Student: How can a nanobody grip a largely helical surface where charged and polar side chains lie among small nonpolar patches? The target is bacterial precorrin-2 dehydrogenase.

Target sequence: MRYYPLLLDLKGKKCVVAGGGRVAQRKVKSLLKAKARVWVISPDLTNGLGKLKRKKSILHIKSHYQAKYLNDAILVIAATSDEKINQAVACDAQAQGKLTNVVDAPRLSNFIVPSSIHKGDLIISISTNGKAPALSKRIRKDLNKLLIPRYAKFLKRLKAIRNDLQQRCAKPNLRRMLMHCLVNAKIPQEKILR

Starting nanobody: QVQLVESGGGLVQAGGSLRLSCAASGITISSYSMAWYRQDPGKQRALVARISSSGYTWYDDSVKGRFTISRDNAKNTVHLQMNSLKPEDTAVYYCNAFDVKTGADYWGQGTQVTVSS

Tutor: It has to cover the patches while finding partners for the polar groups it buries. All structures and outcomes here are computed, not measured. Numbering is sequential along each chain. Every swap is in the binder, and each trial is compared with the working design, the best so far.

Student: Is W58->Y with K101->P beneficial, detrimental or neutral?

Tutor: Strongly detrimental, by prediction. W58 in CDR2 lies against target C91 and L108, and K101 in CDR3 against target Q66. The variant has no reliable placement. Tyrosine adds a hydroxyl near a nonpolar patch and proline constrains the loop; either could be responsible.

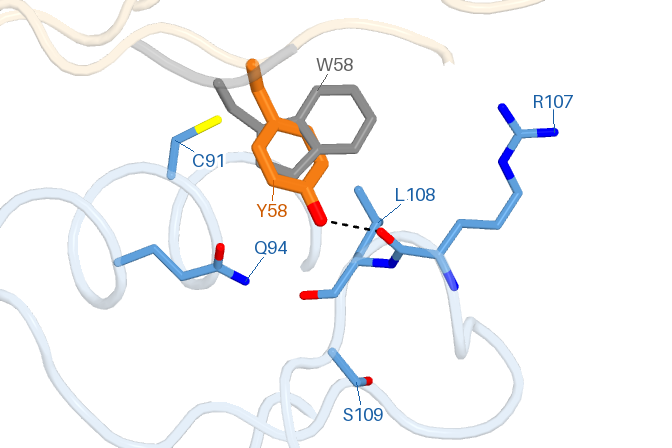
W58->Y near target C91 and L108, with the old side chain gray, the new one orange and target residues blue. Throughout, dashed lines are the polar contacts of just the one model drawn; some don't hold up in repeat predictions, and the text doesn't count them.

Student: Is S52->P with T57->K bad news?

Tutor: Yes, predicted binding suffers badly. In CDR2, S52 hydrogen-bonds to target D92, while T57 grazes target C91. Proline cannot donate that bond, which may help explain why no convincing complex emerges.

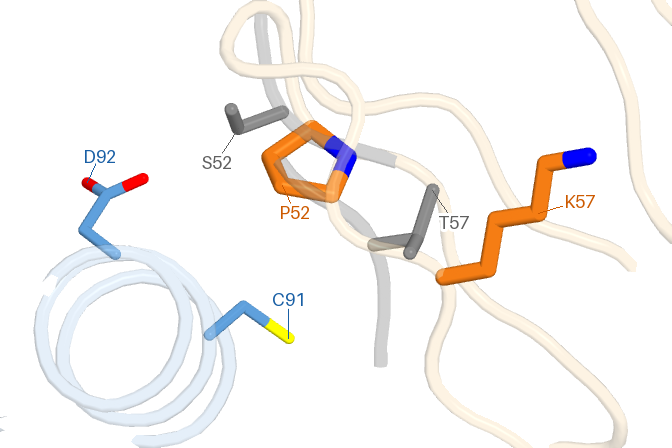
S52->P and T57->K near target C91 and D92.

Student: Do F98->Y and D105->N make a weaker binder?

Tutor: Much weaker, as modelled. In CDR3, F98 rests on target K84 and I85, and D105 forms a salt bridge with that lysine. Adding a hydroxyl and removing a charge may both disturb this patch, and the docking becomes uncertain.

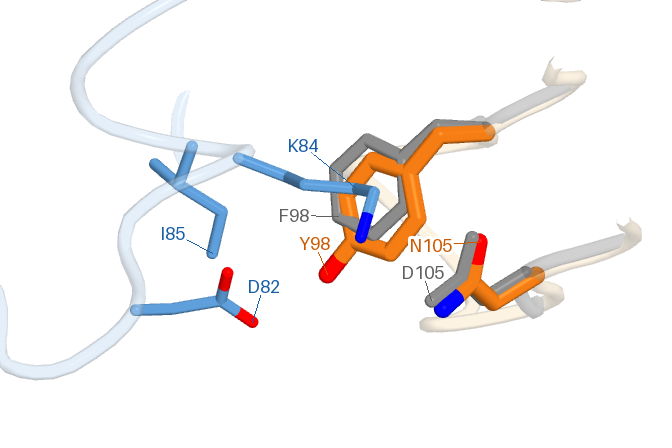
F98->Y and D105->N near target K84 and I85, with the variant laid onto the earlier pose.

Student: How does R50->S with W58->L rate for affinity?

Tutor: Very negative, the predictions suggest. R50 in CDR2 hydrogen-bonds to target Q87 and leans on target C91. Serine probably lacks the reach, while leucine reshapes the contact with target L108. No dependable pose remains.

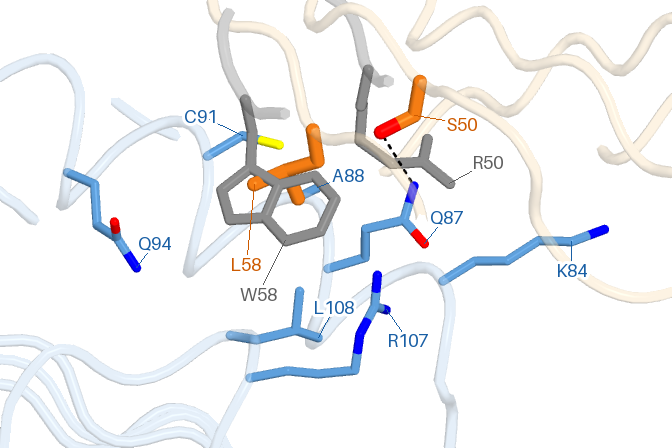
R50->S and W58->L near target Q87, C91 and L108.

Student: Does S52->Y with Y56->E hold on more tightly?

Tutor: Seemingly not; the computed grip loosens greatly, with no clear docking. Y56 in CDR2 covers target D92, A95 and Q96. Glutamate could repel that aspartate, and a ring at 52 could crowd it.

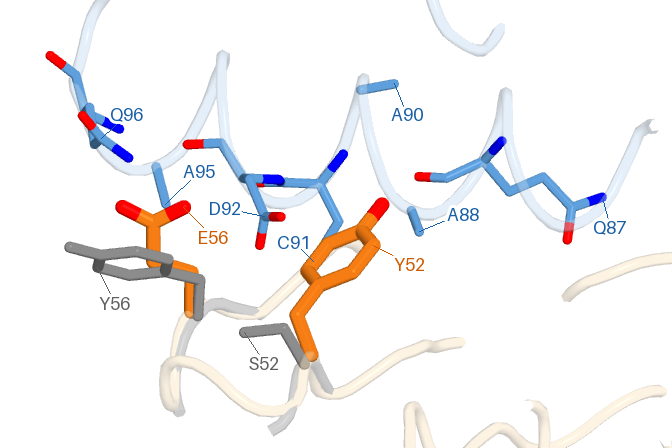
S52->Y and Y56->E near target D92 and A95, with the variant laid onto the earlier pose.

Student: Which label fits T57->A with W58->V?

Tutor: Beneficial, by prediction, so this becomes the working design. A57 loses threonine's faint contact, while V58 still meets target C91 and L108. Binder Y37 gains a hydrogen bond to target E83, binder R50 reaches target K84, and binder D61 forms a salt bridge with target R2. Compact valine may let the surfaces settle together, though neither swap is tested alone.

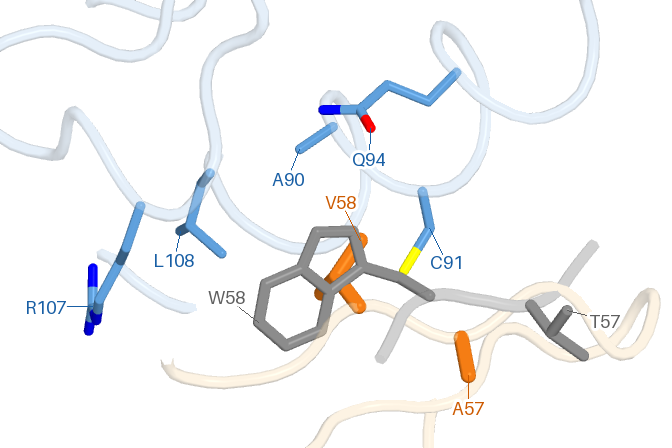
T57->A and W58->V near target C91 and L108.

Student: Does Y56->S with D105->N spell trouble?

Tutor: Yes, predicted binding suffers. Y56 now covers target C91, Q94 and A95, whereas serine makes no lasting contact. The binder docks differently, with N105 brushing target Q94 and A95 instead of pairing with target K84. Losing either ring or charge could explain the move.

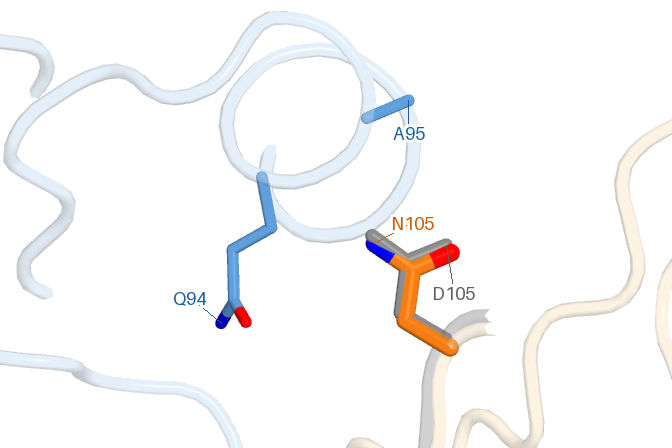
D105->N near target Q94 and A95, with the old binder laid onto the new pose.

Student: Would S31->T with V58->W weaken it?

Tutor: Yes, greatly, as modelled. S31 in CDR1 has no regular partner, while V58 meets target C91 and L108. The variant finds no reliable pose. Tryptophan docks in the starting design, so bulk alone cannot explain this; the background or T31 may matter.

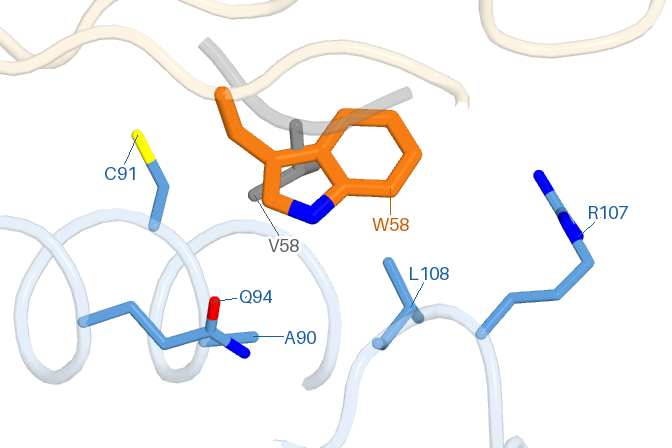
V58->W near target C91 and L108.

Student: Is S52->D with Y59->L positive, negative or null?

Tutor: Most likely very negative for predicted affinity. S52 now touches target C91, and Y59 in CDR2 skims target R107. The placement becomes uncertain, perhaps because aspartate brings a like charge near target D92.

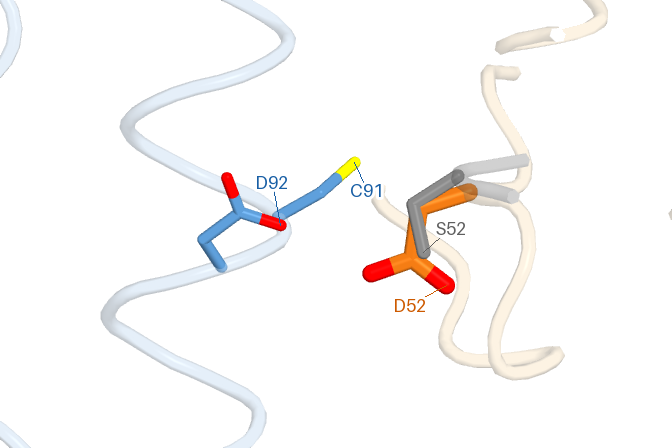
S52->D near target C91 and D92.

Student: Do R50->F and F98->I tighten the hold?

Tutor: Apparently not; the computed hold is far looser, without a convincing pose. Phenylalanine cannot reproduce R50's hydrogen bond to target Q87, and isoleucine removes the flat ring over target K84 and I85. Both losses may count.

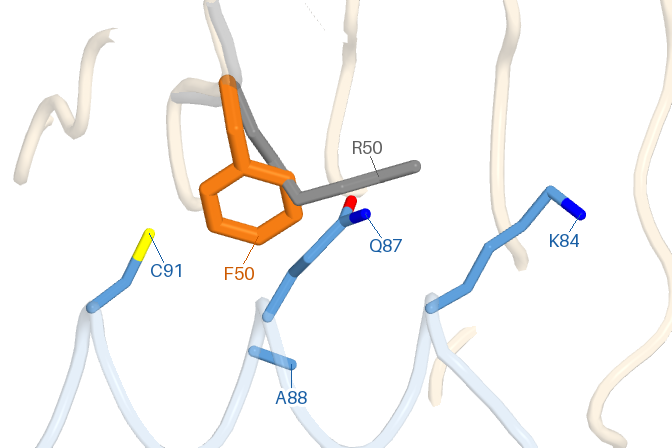
R50->F near target K84, Q87 and C91, with the variant laid onto the earlier pose.

Student: How would you label Y56->D with N96->L?

Tutor: Detrimental, by prediction. D56 gives up the ring's contacts with target C91, Q94 and A95, probably suiting that surface poorly. The binder shifts, and position 96 in CDR3 leaves target K84 to graze target C91 and A95.

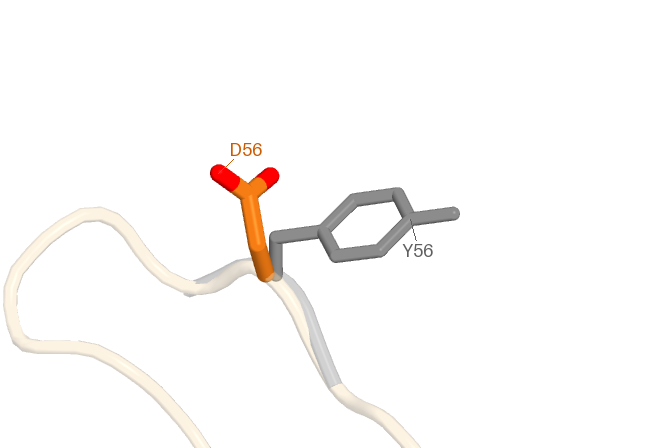
Y56->D, with the old binder laid onto the new pose and no target residue close enough to draw.

Student: Is V58->R with F98->M bad news?

Tutor: Yes, modelled binding suffers severely, and no trustworthy complex appears. Arginine brings charge to nonpolar target C91 and L108, near positive target R107. Flexible methionine may also cover target K84 and I85 less well than a ring.

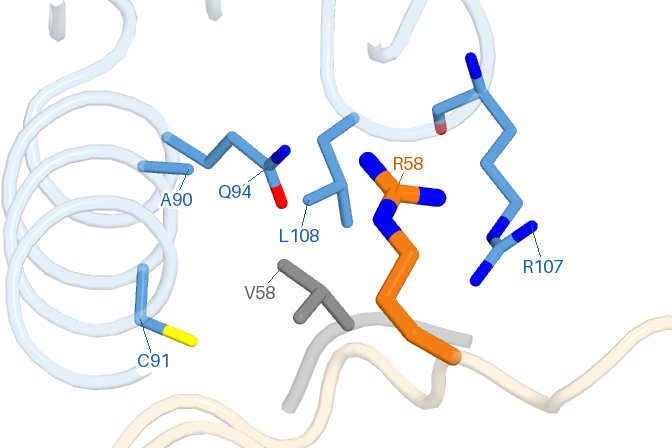
V58->R near target C91, R107 and L108.

Student: Do Y56->F and Y59->F leave it weaker?

Tutor: Not weaker, just about equivalent in the predictions, and the working design stays. F56 keeps the contacts with target C91, Q94 and A95, while F59 skims target R107 and now L108. Both hydroxyls appear dispensable.

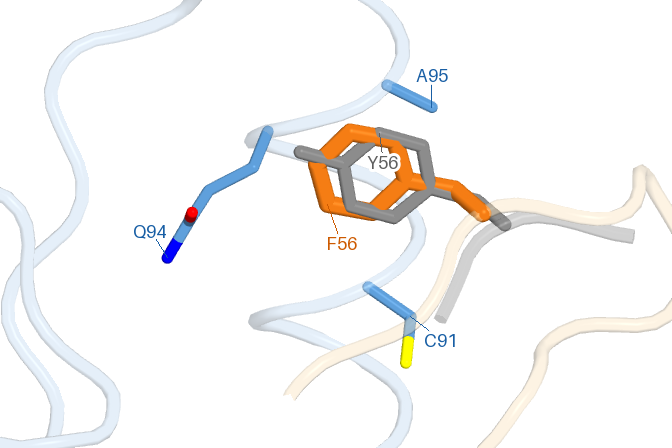
Y56->F near target C91, Q94 and A95.

Student: How do you rate V58->A with V100->F?

Tutor: Strongly negative for expected affinity, with no settled docking. Alanine may fall short of target C91 and L108, while phenylalanine may crowd the spot where V100 in CDR3 meets target Y65.

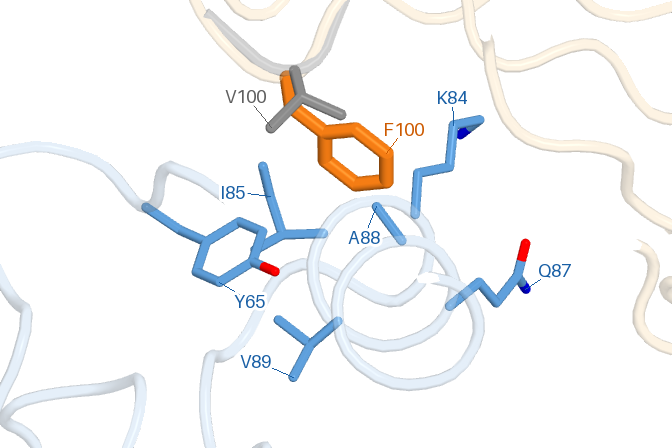
V100->F near target Y65 and I85, with the variant laid onto the earlier pose.

Student: Does K101->R with G103->Q grip more tightly?

Tutor: Seemingly yes, as computed, and both swaps join the working design. In CDR3, K101 only brushes target H64 and G103 has no steady partner. Now R101 lies against target Q66 and Q103 against target H64. These long polar side chains plausibly suit that polar loop, outweighing the loss of binder D61's salt bridge to target R2 and of binder N96's and W107's contacts with target K84.

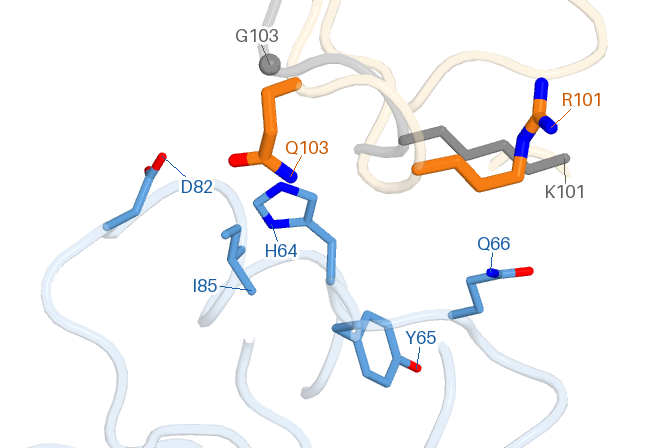
K101->R and G103->Q near target H64 and Q66.

Student: What label goes to S33->Y with S54->G?

Tutor: Beneficial, by prediction, and both are kept. S33 in CDR1 hardly reaches target A88, but tyrosine covers it and target D92, hydrogen-bonding to the aspartate. Position 54 in CDR2 has no steady contact either way. Binder V58 gains target A90, while binder S52 leaves target C91. Tyrosine is the likelier contributor, though glycine could help the loop turn.

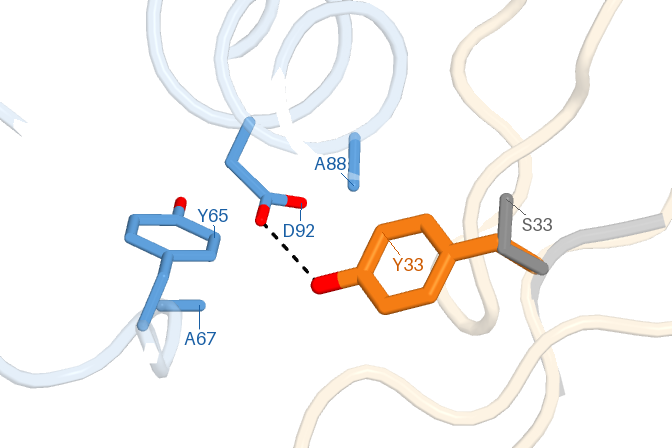
S33->Y near target A88 and D92.

Student: Does R50->Y with Y56->V hurt?

Tutor: Yes, predicted binding suffers heavily. Y50 touches target Q87, A88 and C91 but loses the hydrogen bond to Q87 and the contact with K84. V56 keeps target C91 and A95 but misses Q94. Binder Y37 also loses target E83, and binder V58 loses target A90 and L108. New contacts, including binder N96's hydrogen bond to target K84, apparently cannot compensate.

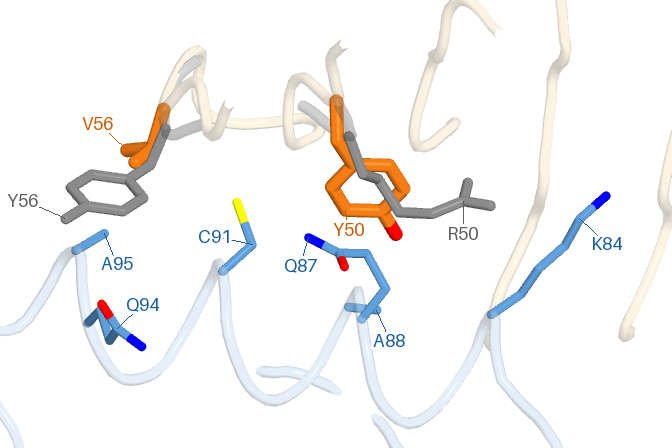
R50->Y and Y56->V near target Q87, C91 and A95.

Student: Which design is best overall?

Tutor: The one carrying S33->Y, S54->G, T57->A, W58->V, K101->R and G103->Q. Its predicted binding is far better than the start's, with a confidently modelled interface.

Its sequence: QVQLVESGGGLVQAGGSLRLSCAASGITISSYYMAWYRQDPGKQRALVARISSGGYAVYDDSVKGRFTISRDNAKNTVHLQMNSLKPEDTAVYYCNAFDVRTQADYWGQGTQVTVSS

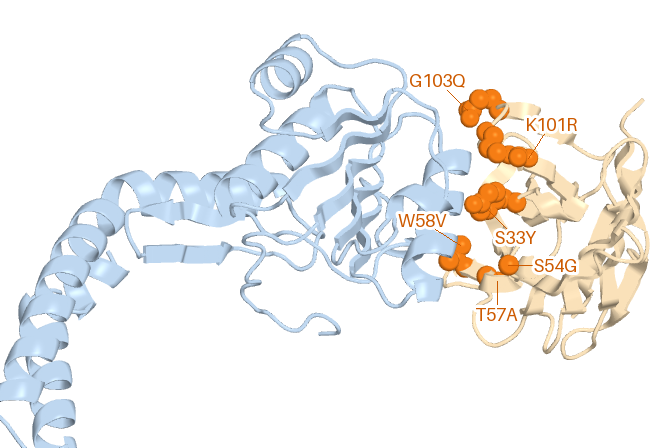
The final complex, with the target pale blue, the binder pale orange and side chains that differ from the start as orange spheres.

Student: So what does this target want?

Tutor: Along its helical face, the predictions favor binder R50 and framework Y37 hydrogen-bonding to target Q87, with Y37 also reaching target E83, and binder Y33 bonding to target D92. They favor an aromatic ring at binder 56 over target C91, Q94 and A95, compact valine at 58 against target A90, C91 and L108, and phenylalanine at 98 over target K84 and I85.

Around that core, binder D105 and framework D60 pair with target K84 and R107, while binder V100, R101 and Q103 meet target Y65, Q66 and H64.

Since the swaps come in pairs, individual blame is uncertain. Still, the predictions favor keeping R50, F98 and D105, and avoiding proline, bulk or negative charge at 52, loss of the ring at 56, and charge at 58.